Student: How does a nanobody grip a site where greasy side chains lie among charged ones, all of which must shed water to make contact? The target is a NADAR domain-containing protein from Bacillales.

Target sequence: MAPGFPIFIGDIKIRTSEALYQACRFPHLPDVQRAIIREASPMTAKMKSKPHCRHSRADWDDVRIKIMRWCLRIKLFQNWTTFAVELERTEDFPIVEESHKDSFWGAIPDEDNHLYGTNALGRLLMELREEARNIHEESVVINTPNLEQFLLFGEPIPRITCRLKQQPSVVKSKSEKSDIEQIFLFEE

Starting nanobody: QVQLVESGGGLVQTGDSLRLSCAASGRTFSDYLMGWFRQAPGKERELVAAISRSGKLTYYADFAKGRFTISRDNAKNMLYLRMSSLKPEDTAVYYCAAVRSRLFVGSPRMFDYWGQGTQVTVSS

Predicted starting complex, target first:
């Protein structure tokens, strides 16, 4: 995900959906969450998360798709006039995250150029693309995932209401649009 | 920035083969998703083929499958399209295109940088 799409949980500004996703691994460790959230890029957010992976919430592998979907929906609806436009640029084409080593969030080419892996991010982005096309309301409510211990900095994360038609339109510059690589946290 | 210059177009006969080349200038060619597109007179521009940053993922339009091959050489900053079994319906201006993206998507609307085009004309 490109860093040009900030998100907000209450008054907390989070520069990337990756940072929010990584912070959600550690509902019981507010200081780890703070270190992750302050990072401006997806790569550095993942790097700050990585030393703490053994302390992830116990059900992480069971809930991480659900959490990523929630993060991406916040990104979409809080950046409606920009991120929804970027999603529509993909039209009806398949979206694939090519990865060197992550077979879950992306897909990995083998030596015969066959892909293996789930391509979970590509699949979620295609879901979001369809959701965006079907939204006709002026606002959307994003409920939290139904998870125990869904906390940010020790506090329960509230549901989020987004007003879609009141966000200012932002024309991304050429350098902002294409310069930022999206880096996924890969869990083994 | 990346600047793209196509070459290799021309007039050929039905059944012939052609190889199009696209020279990219600028740094970090390997960061770009690349594609070939074409536009026939009076028609909208359409995807021919797309290739991922690594060169390992490719996507082809239905009309190109089995006849065209996209490839790239990241050491030489070159993109190629080998076209075989050419038909008069393949007559078009062919464009090289690029976008800096980790996502592999063949949509023409994704692409930010375009070459000037090279004409391919296939006579019956």
């Amino acid at each position: 995900m490109a860093p040009g799409f900030p998100i907000f949980i209450g008054d907390i500004k989070i520069r990337t959906s990756e940072a929010l996703y990584q912070a959600c691994r550690f509902p019981h460790l507010p200081d780890v969450q703070r270190a992750i959230i302050r990072e401006a890029s997806p790569m550095t957010a993942k790097m700050k998360s990585k030393p703490h992976c053994r302390h992830s919430r116990a059900d992480w592998d069971d809930v991480r798709i659900k959490i990523m979907r929630w993060c991406l929906r916040i990104k979409l609806f809080q950046n409606w006039t920009t991120f929804a436009v970027e999603l529509e640029r993909t039209e009806d084409f398949p979206i694939v995250e090519e990865s060197h080593k992550d077979s879950f969030w992306g897909a990995i080419p083998d030596e015969d150029n066959h892909l293996y892996g789930t391509n979970a991010l590509g699949r979620l982005l295609m879901e979001l693309r369809e959701e965006a096309r079907n939204i006709h309301e002026e606002s959307v409510v994003i409920n939290t995932p139904n998870l125990e211990q869904f906390l940010l900095f020790g506090e329960p994360i509230p549901r989020i209401t987004c007003r879609l038609k009141q966000q200012p339109s932002v024309v991304k510059s050429k350098s902002e649009k294409s310069d930022i690589e999206q880096i996924f946290l890969f869990e083994e | 920035q990346v600047q793209l210059v196509e070459s290799g177009g021309g007039l050929v006969q039905t059944g012939d083969s052609l190889r199009l080349s696209c020279a990219a200038s600028g740094r970090t060619f390997s960061d770009y998703l690349m594609g070939w597109f074409r536009q026939a007179p009076g028609k909208e521009r359409e995807l021919v083929a797309a290739i991922s940053r690594s060169g390992k993922l490719t996507y082809y339009a239905d009309f190109a499958k089995g006849r065209f091959t996209i490839s790239r050489d990241n050491a030489k900053n070159m993109l190629y399209l080998r076209m075989s079994s050419l038909k008069p319906e393949d007559t078009a201006v062919y464009y090289c295109a690029a976008v800096r993206s980790r996502l592999f998507v063949g949509s023409p609307r994704m692409f930010d940088y375009w070459g000037q085009g090279t004409q391919v004309t296939v006579s019956s």

Tutor: It has to cover the nonpolar surface while finding partners for any polar groups it buries. At the start, CDR2 sits by target Glu98, and CDR3 runs along target Arg89 to Glu97. All structures and outcomes here are computed predictions, and none was measured. Numbering is sequential along each chain rather than by an antibody scheme.

Student: How would the binder mutation Pro108Arg change engagement with the target?

Tutor: It strengthens predicted engagement and becomes the current lead. In CDR3, Pro108 rests on target Phe93, whereas the arginine only grazes target Glu91. Binder Arg100 and Leu103 gain contacts with target Phe184 and Phe186, respectively, and a hydrogen bond to target Glu91 passes from binder Ser107 to the backbone of binder Arg109. The benefit may come from the loop resettling without a rigid proline.

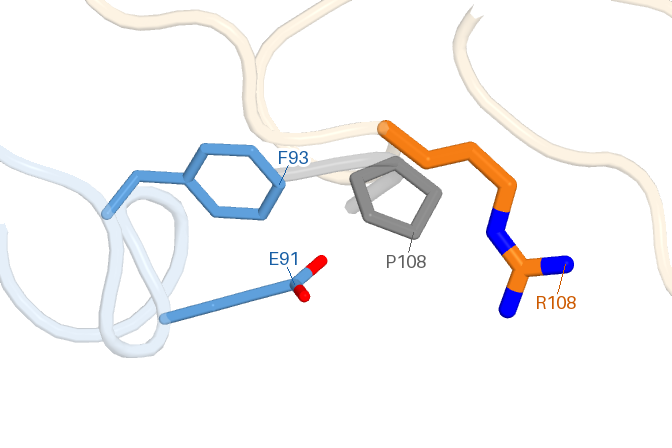
Pro108Arg near target Glu91 and Phe93, with the old side chain gray, the new one orange and target residues blue. Only one of the repeated predictions is pictured each time, with dashes for its possible hydrogen bonds; only those that persist from model to model count as bonds in the text.

Student: What's the binding outcome of Lys56Leu + Thr58Leu + Arg102Lys + Phe104Trp?

Tutor: A large predicted reduction, so the lead stands. In the lead, binder Lys56 and Thr58 lie by target Pro109 and Asn113, binder Arg102 meets target Phe186 and Glu188, and binder Phe104 hydrogen-bonds to target Val96, backbone to backbone. The variant cannot be placed reliably. Bulky tryptophan might disturb that pairing, but any of the mutations could be responsible.

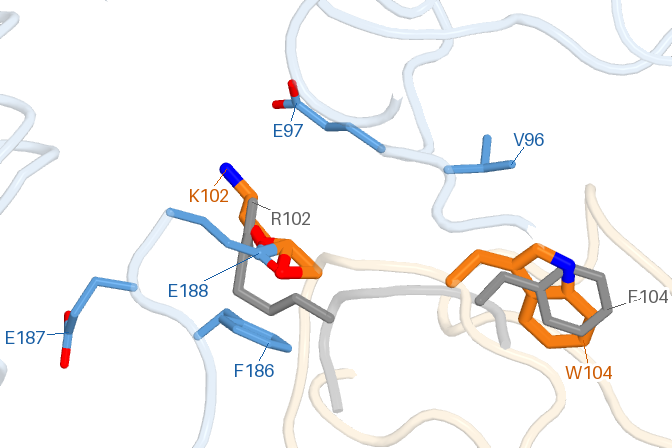
Arg102Lys and Phe104Trp with target Val96, Glu97, Phe186 and Glu188.

Student: Is binding gained or reduced with Leu33Val + Gly106Val?

Tutor: Gained, by prediction, and both carry forward. Binder Gly106 hardly reaches target Phe93, while valine sits against the ring. The hydrogen bond to target Glu91 also returns from binder Arg109 to Ser107. Position 33 in CDR1 has no lasting contact either way, so covering the ring is the likelier cause, though it isn't tested alone.

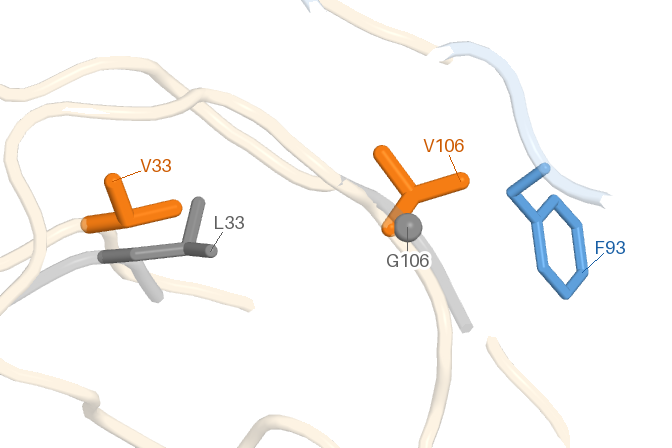
Gly106Val and Leu33Val with target Phe93.

Student: Does binding get worse or better with Arg100Leu?

Tutor: Most likely neither, the prediction says, and the lead is unchanged. This CDR3 residue trades contact with target Phe184 for neighboring Ile183, perhaps an even exchange of nonpolar surface.

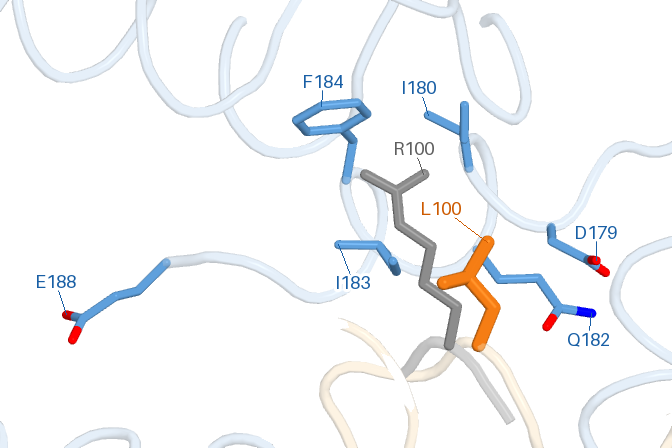
Arg100Leu with target Gln182, Ile183 and Phe184.

Student: Would Ser54Arg + Val99Ala + Ser101Arg + Arg109Lys hurt how this binder sticks?

Tutor: Yes, it's predicted to hurt, so the set is dropped. Binder Ser54 hydrogen-bonds to target Glu98; arginine instead lies against that residue and bonds to its backbone. Binder position 101, previously free, forms a salt bridge with target Glu86 but approaches the like charge of target Arg89. Binder Ala99 loses a faint touch on that arginine, while Lys109 preserves the old contacts. Although CDR2 gains some contacts, binder Leu57 and Leu103 leave target Leu115 and Leu125, and binder Met110 loses its backbone bond to target Arg89. Those losses may outweigh the salt bridge.

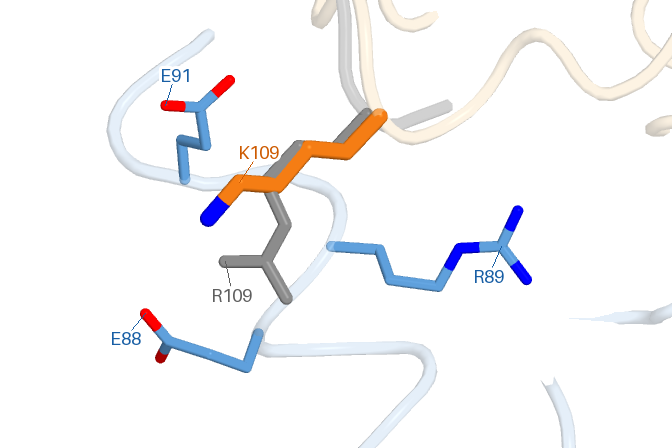
Arg109Lys with target Glu88, Arg89 and Glu91.

Student: Does Lys56Gly + Arg100Leu make it bind better?

Tutor: No, predicted binding stays about the same, and so does the lead. Binder Lys56 leans on target Pro109, whereas glycine only brushes that area. Binder position 100 moves from target Phe184 to Gln182, and binder Gln1 and Tyr113 pick up target Asp179. Gains and losses seem to cancel.

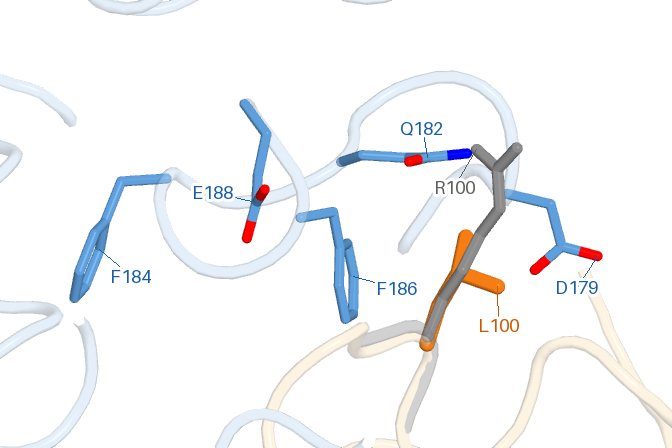
Arg100Leu with target Asp179, Gln182 and Phe184.

Student: How would Arg27Asn + Lys56Gly + Leu57Ile + Arg100Leu change engagement?

Tutor: It strengthens modelled engagement, making this the current lead. Binder Gly56 now forms a backbone hydrogen bond to target Glu98. Binder Ile57 keeps leucine's contacts with target Glu98, Pro109 and Leu115, and binder Leu100 stays on target Phe184. Only Arg27Asn and Leu57Ile separate this from the previous trial. Since position 27 in CDR1 makes no stable contact, I suspect the branched isoleucine helps seat CDR2, but that is inference.

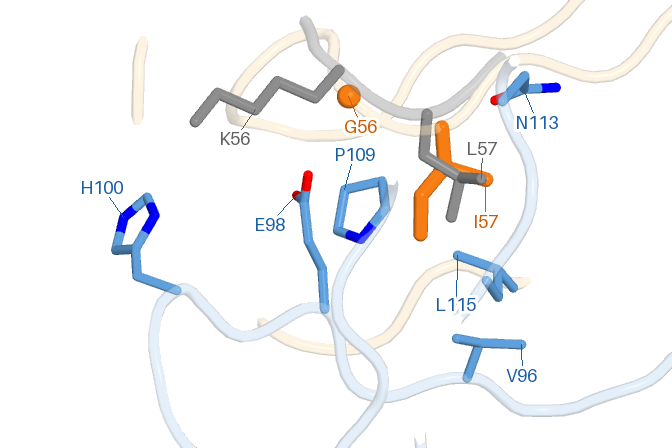
Leu57Ile and Lys56Gly with target Glu98, Pro109, Asn113 and Leu115.

Student: What's the binding outcome of Arg109Tyr?

Tutor: A predicted reduction, so arginine stays. Tyrosine retains the backbone bond to target Arg89 and the contacts with target Arg89 and Glu91, yet binder Leu100 and Leu103 lose target Phe184 and Leu185. A positive charge may suit the nearby glutamate, or the ring may shift CDR3.

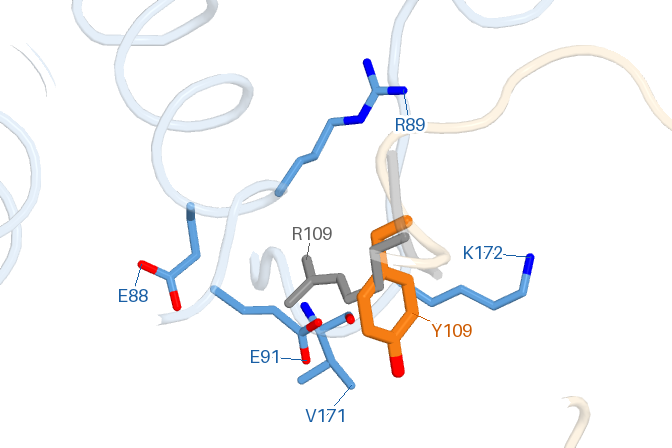
Arg109Tyr with target Glu88, Arg89 and Glu91.

Student: Is binding gained or reduced with Gly56Val?

Tutor: Reduced, in the prediction, and glycine is kept. Valine reaches target Pro109 but gives up the backbone bond to target Glu98. Binder Thr58 loses its backbone bond to target Asn113, and the CDR3 leucines lose target Phe184 and Leu185. Glycine may allow a backbone shape that valine resists.

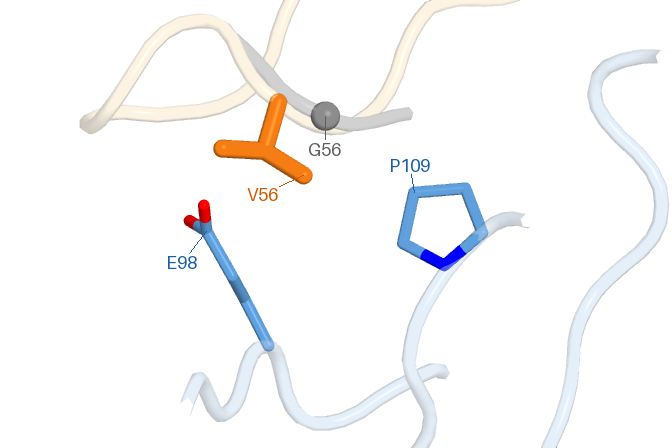
Gly56Val with target Glu98 and Pro109.

Student: Does binding get worse or better with the reversal, Leu100Arg?

Tutor: Most likely neither, as computed, so the lead retains leucine. Both side chains lie against target Phe184, suggesting that arginine's hydrocarbon stem serves as well. It also suggests Arg100Leu contributed little to the earlier gain.

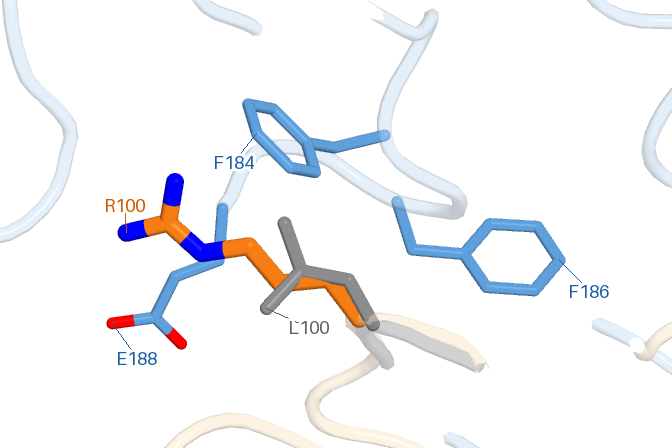
Leu100Arg with target Phe184, Phe186 and Glu188.

Student: Would Ile57Tyr + Ser101Trp hurt the binder's grip?

Tutor: Yes, it's predicted to hurt badly, and neither is kept. Binder Tyr57 still meets target Pro109 and Leu115 but exchanges target Glu98 for Asn113. Binder Trp101 reaches target Met1 and Thr90, where serine had no regular partner, while the CDR3 leucines again lose target Phe184 and Leu185. Either large ring could be pushing the loops out of place.

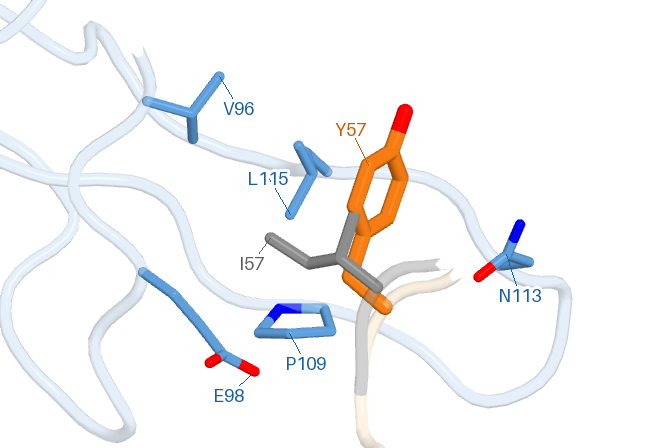
Ile57Tyr with target Glu98, Pro109, Asn113 and Leu115.

Student: Does Leu100Ala + Phe104Leu make it bind better?

Tutor: No, it's predicted to bind far worse, and the lead holds. Binder Ala100 still touches target Phe184, and binder Leu104 keeps the backbone pairing with target Val96, so these contacts don't explain the drop. Elsewhere, binder Tyr59 gains target Phe93 and Pro94, but binder Thr58 loses its bonds to target Asn113 and binder Leu103 leaves target Leu125. The phenylalanine ring may help support the loop.

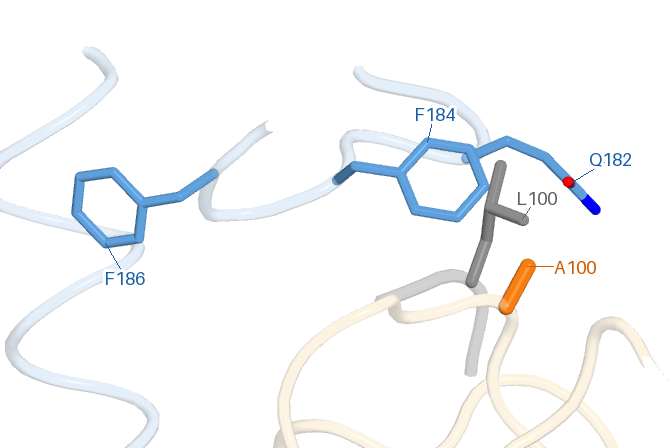
Leu100Ala with target Gln182, Phe184 and Phe186.

Student: How would Gly56Trp change engagement?

Tutor: It weakens predicted engagement and is set aside. Like valine, tryptophan contacts target Pro109 at the cost of the backbone bond to target Glu98, and the CDR3 leucines lose target Phe184 and Leu185. That such different side chains behave alike points to glycine's small size or flexibility.

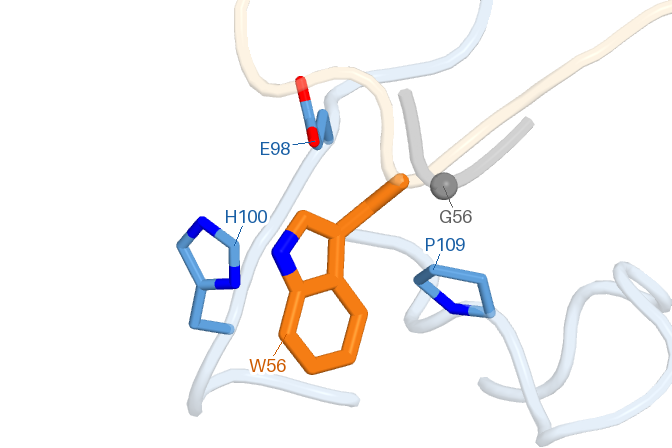
Gly56Trp with target Glu98, His100 and Pro109.

Student: What's the binding outcome of Arg53Lys + Ser101Asp + Phe104Tyr + Tyr113Phe?

Tutor: A large computed reduction, leaving the lead in place. Beforehand, binder Arg53 skims target Glu98, binder Ser101 has no firm partner, binder Phe104 pairs with target Val96, and binder Tyr113 hydrogen-bonds to target Gln182. Phenylalanine lacks tyrosine's bonding hydroxyl, and aspartate adds negative charge near an acidic site. With no dependable structure for the variant, though, the cause stays open.

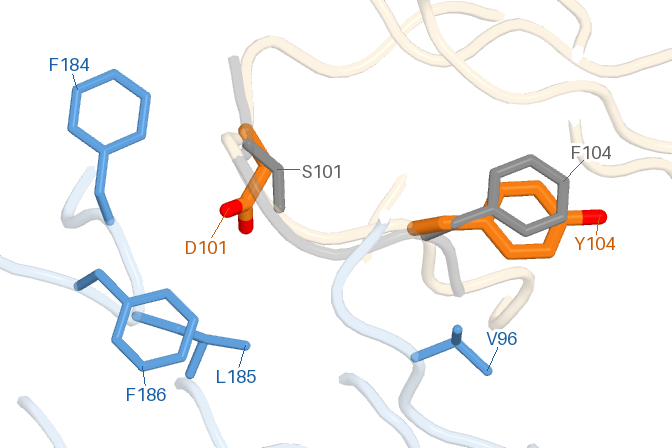
Phe104Tyr and Ser101Asp with target Val96, Phe184, Leu185 and Phe186.

Student: Is binding gained or reduced with Ile57Ser + Leu100Arg + Leu103Ser + Val106Leu?

Tutor: Sharply reduced, by prediction, so none carries forward. In the lead, binder Ile57 covers target Pro109 and Leu115, binder Leu103 nestles among target Ile95, Glu97, Leu125 and Leu185, and binder Val106 meets target Phe93. The new arrangement is too uncertain to read, but small polar serines would probably leave greasy surface uncovered. Leu100Arg alone made little difference, and Val106Leu can't be judged separately.

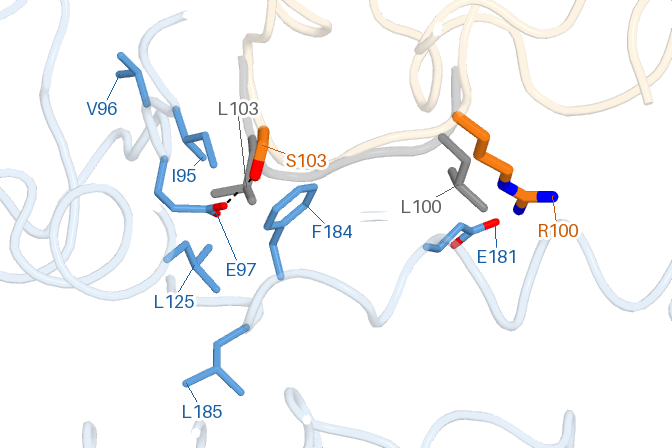
Leu103Ser and Leu100Arg with target Ile95, Leu125, Phe184 and Leu185.

Student: Does binding get worse or better with Ser52Thr + Ser54Glu + Leu100Val + Tyr113Phe?

Tutor: Worse is the prediction, and the lead remains. Binder Thr52 keeps the hydrogen bond to target Glu98, but binder Glu54 loses serine's bonds to it, plausibly because the carboxylates repel. Binder Val100 and Phe113 lose target Phe184 and Gln182, and binder Thr58 no longer bonds to target Asn113, so the cost may be shared.

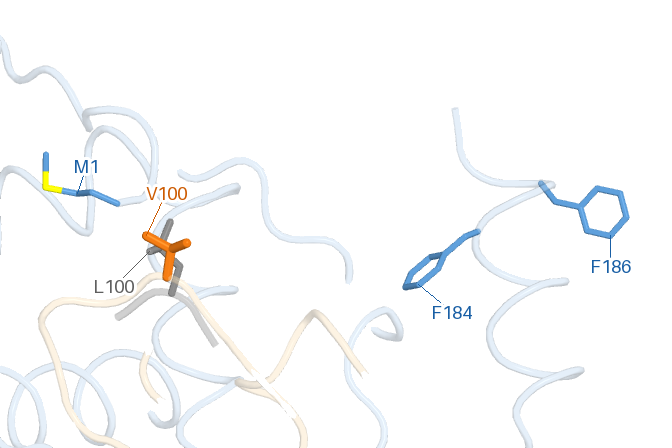
Leu100Val with target Met1, Phe184 and Phe186.

Student: Would Ser101Asp + Phe104Val hurt how it sticks?

Tutor: Yes, it's expected to hurt greatly, and both are discarded. In the lead, binder Ser101 makes no consistent contact and binder Phe104 pairs with the backbone of target Val96; the variant yields no trustworthy complex. Every trial replacing Phe104 fares far worse, hinting that its ring matters, but none changes it alone, and aspartate could contribute here.

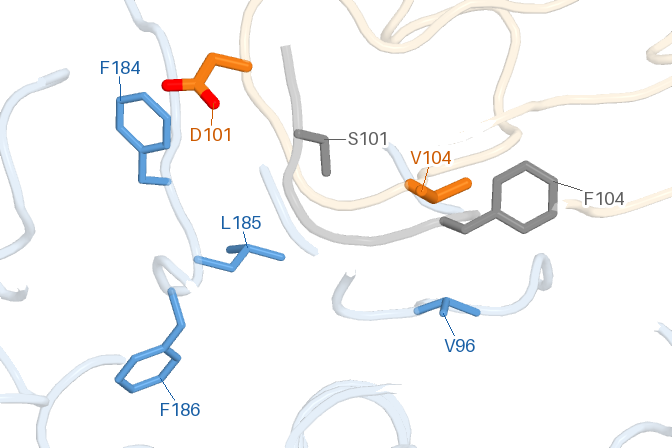
Phe104Val and Ser101Asp with target Val96, Phe184, Leu185 and Phe186.

Student: Which design comes out best overall?

Tutor: The one carrying Arg27Asn + Leu33Val + Lys56Gly + Leu57Ile + Arg100Leu + Gly106Val + Pro108Arg. Its predicted binding is far better than the start's, and its interface is modelled with confidence.

Final nanobody: QVQLVESGGGLVQTGDSLRLSCAASGNTFSDYVMGWFRQAPGKERELVAAISRSGGITYYADFAKGRFTISRDNAKNMLYLRMSSLKPEDTAVYYCAAVLSRLFVVSRRMFDYWGQGTQVTVSS

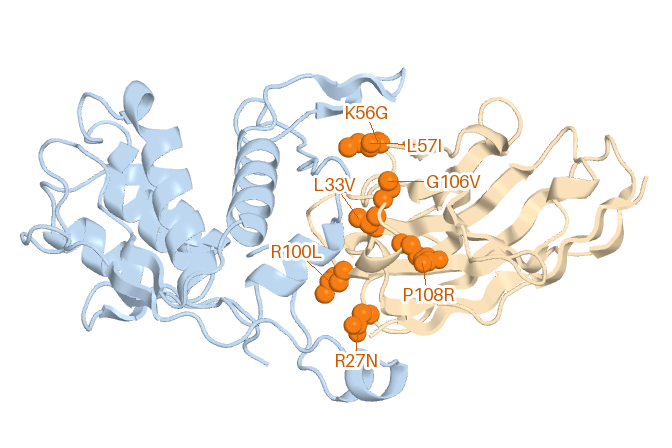
The final complex, with the target pale blue, the binder pale orange and side chains that differ from the start as orange spheres.

Student: So what does this target want from a binder?

Tutor: In CDR2, the predictions favor small residues that hydrogen-bond to target Glu98: serines at 52 and 54 and glycine at 56. Beside them, binder Ile57 covers target Pro109 and Leu115, and binder Thr58 bonds to target Asn113.

In CDR3, they favor a nonpolar stretch, with Leu103 by target Ile95 and Leu125, Phe104 paired with the backbone of target Val96, Val105 on target Thr90 and Ile95, and Val106 on target Phe93. Polar contacts flank it: binder Arg102 and Asp112 form salt bridges with target Glu97 and Arg89, respectively, and binder Ser107, Arg109 and Met110 hydrogen-bond to that same arginine. Arginine is preferred over proline at binder position 108 and over tyrosine at 109, while 100 accepts leucine or arginine.

The predictions disfavor valine or tryptophan at 56. With less certainty, since these mutations came in groups, they also argue against charge at 54, large or charged residues at 101, serine or tyrosine at 57, serine at 103, and replacing Phe104.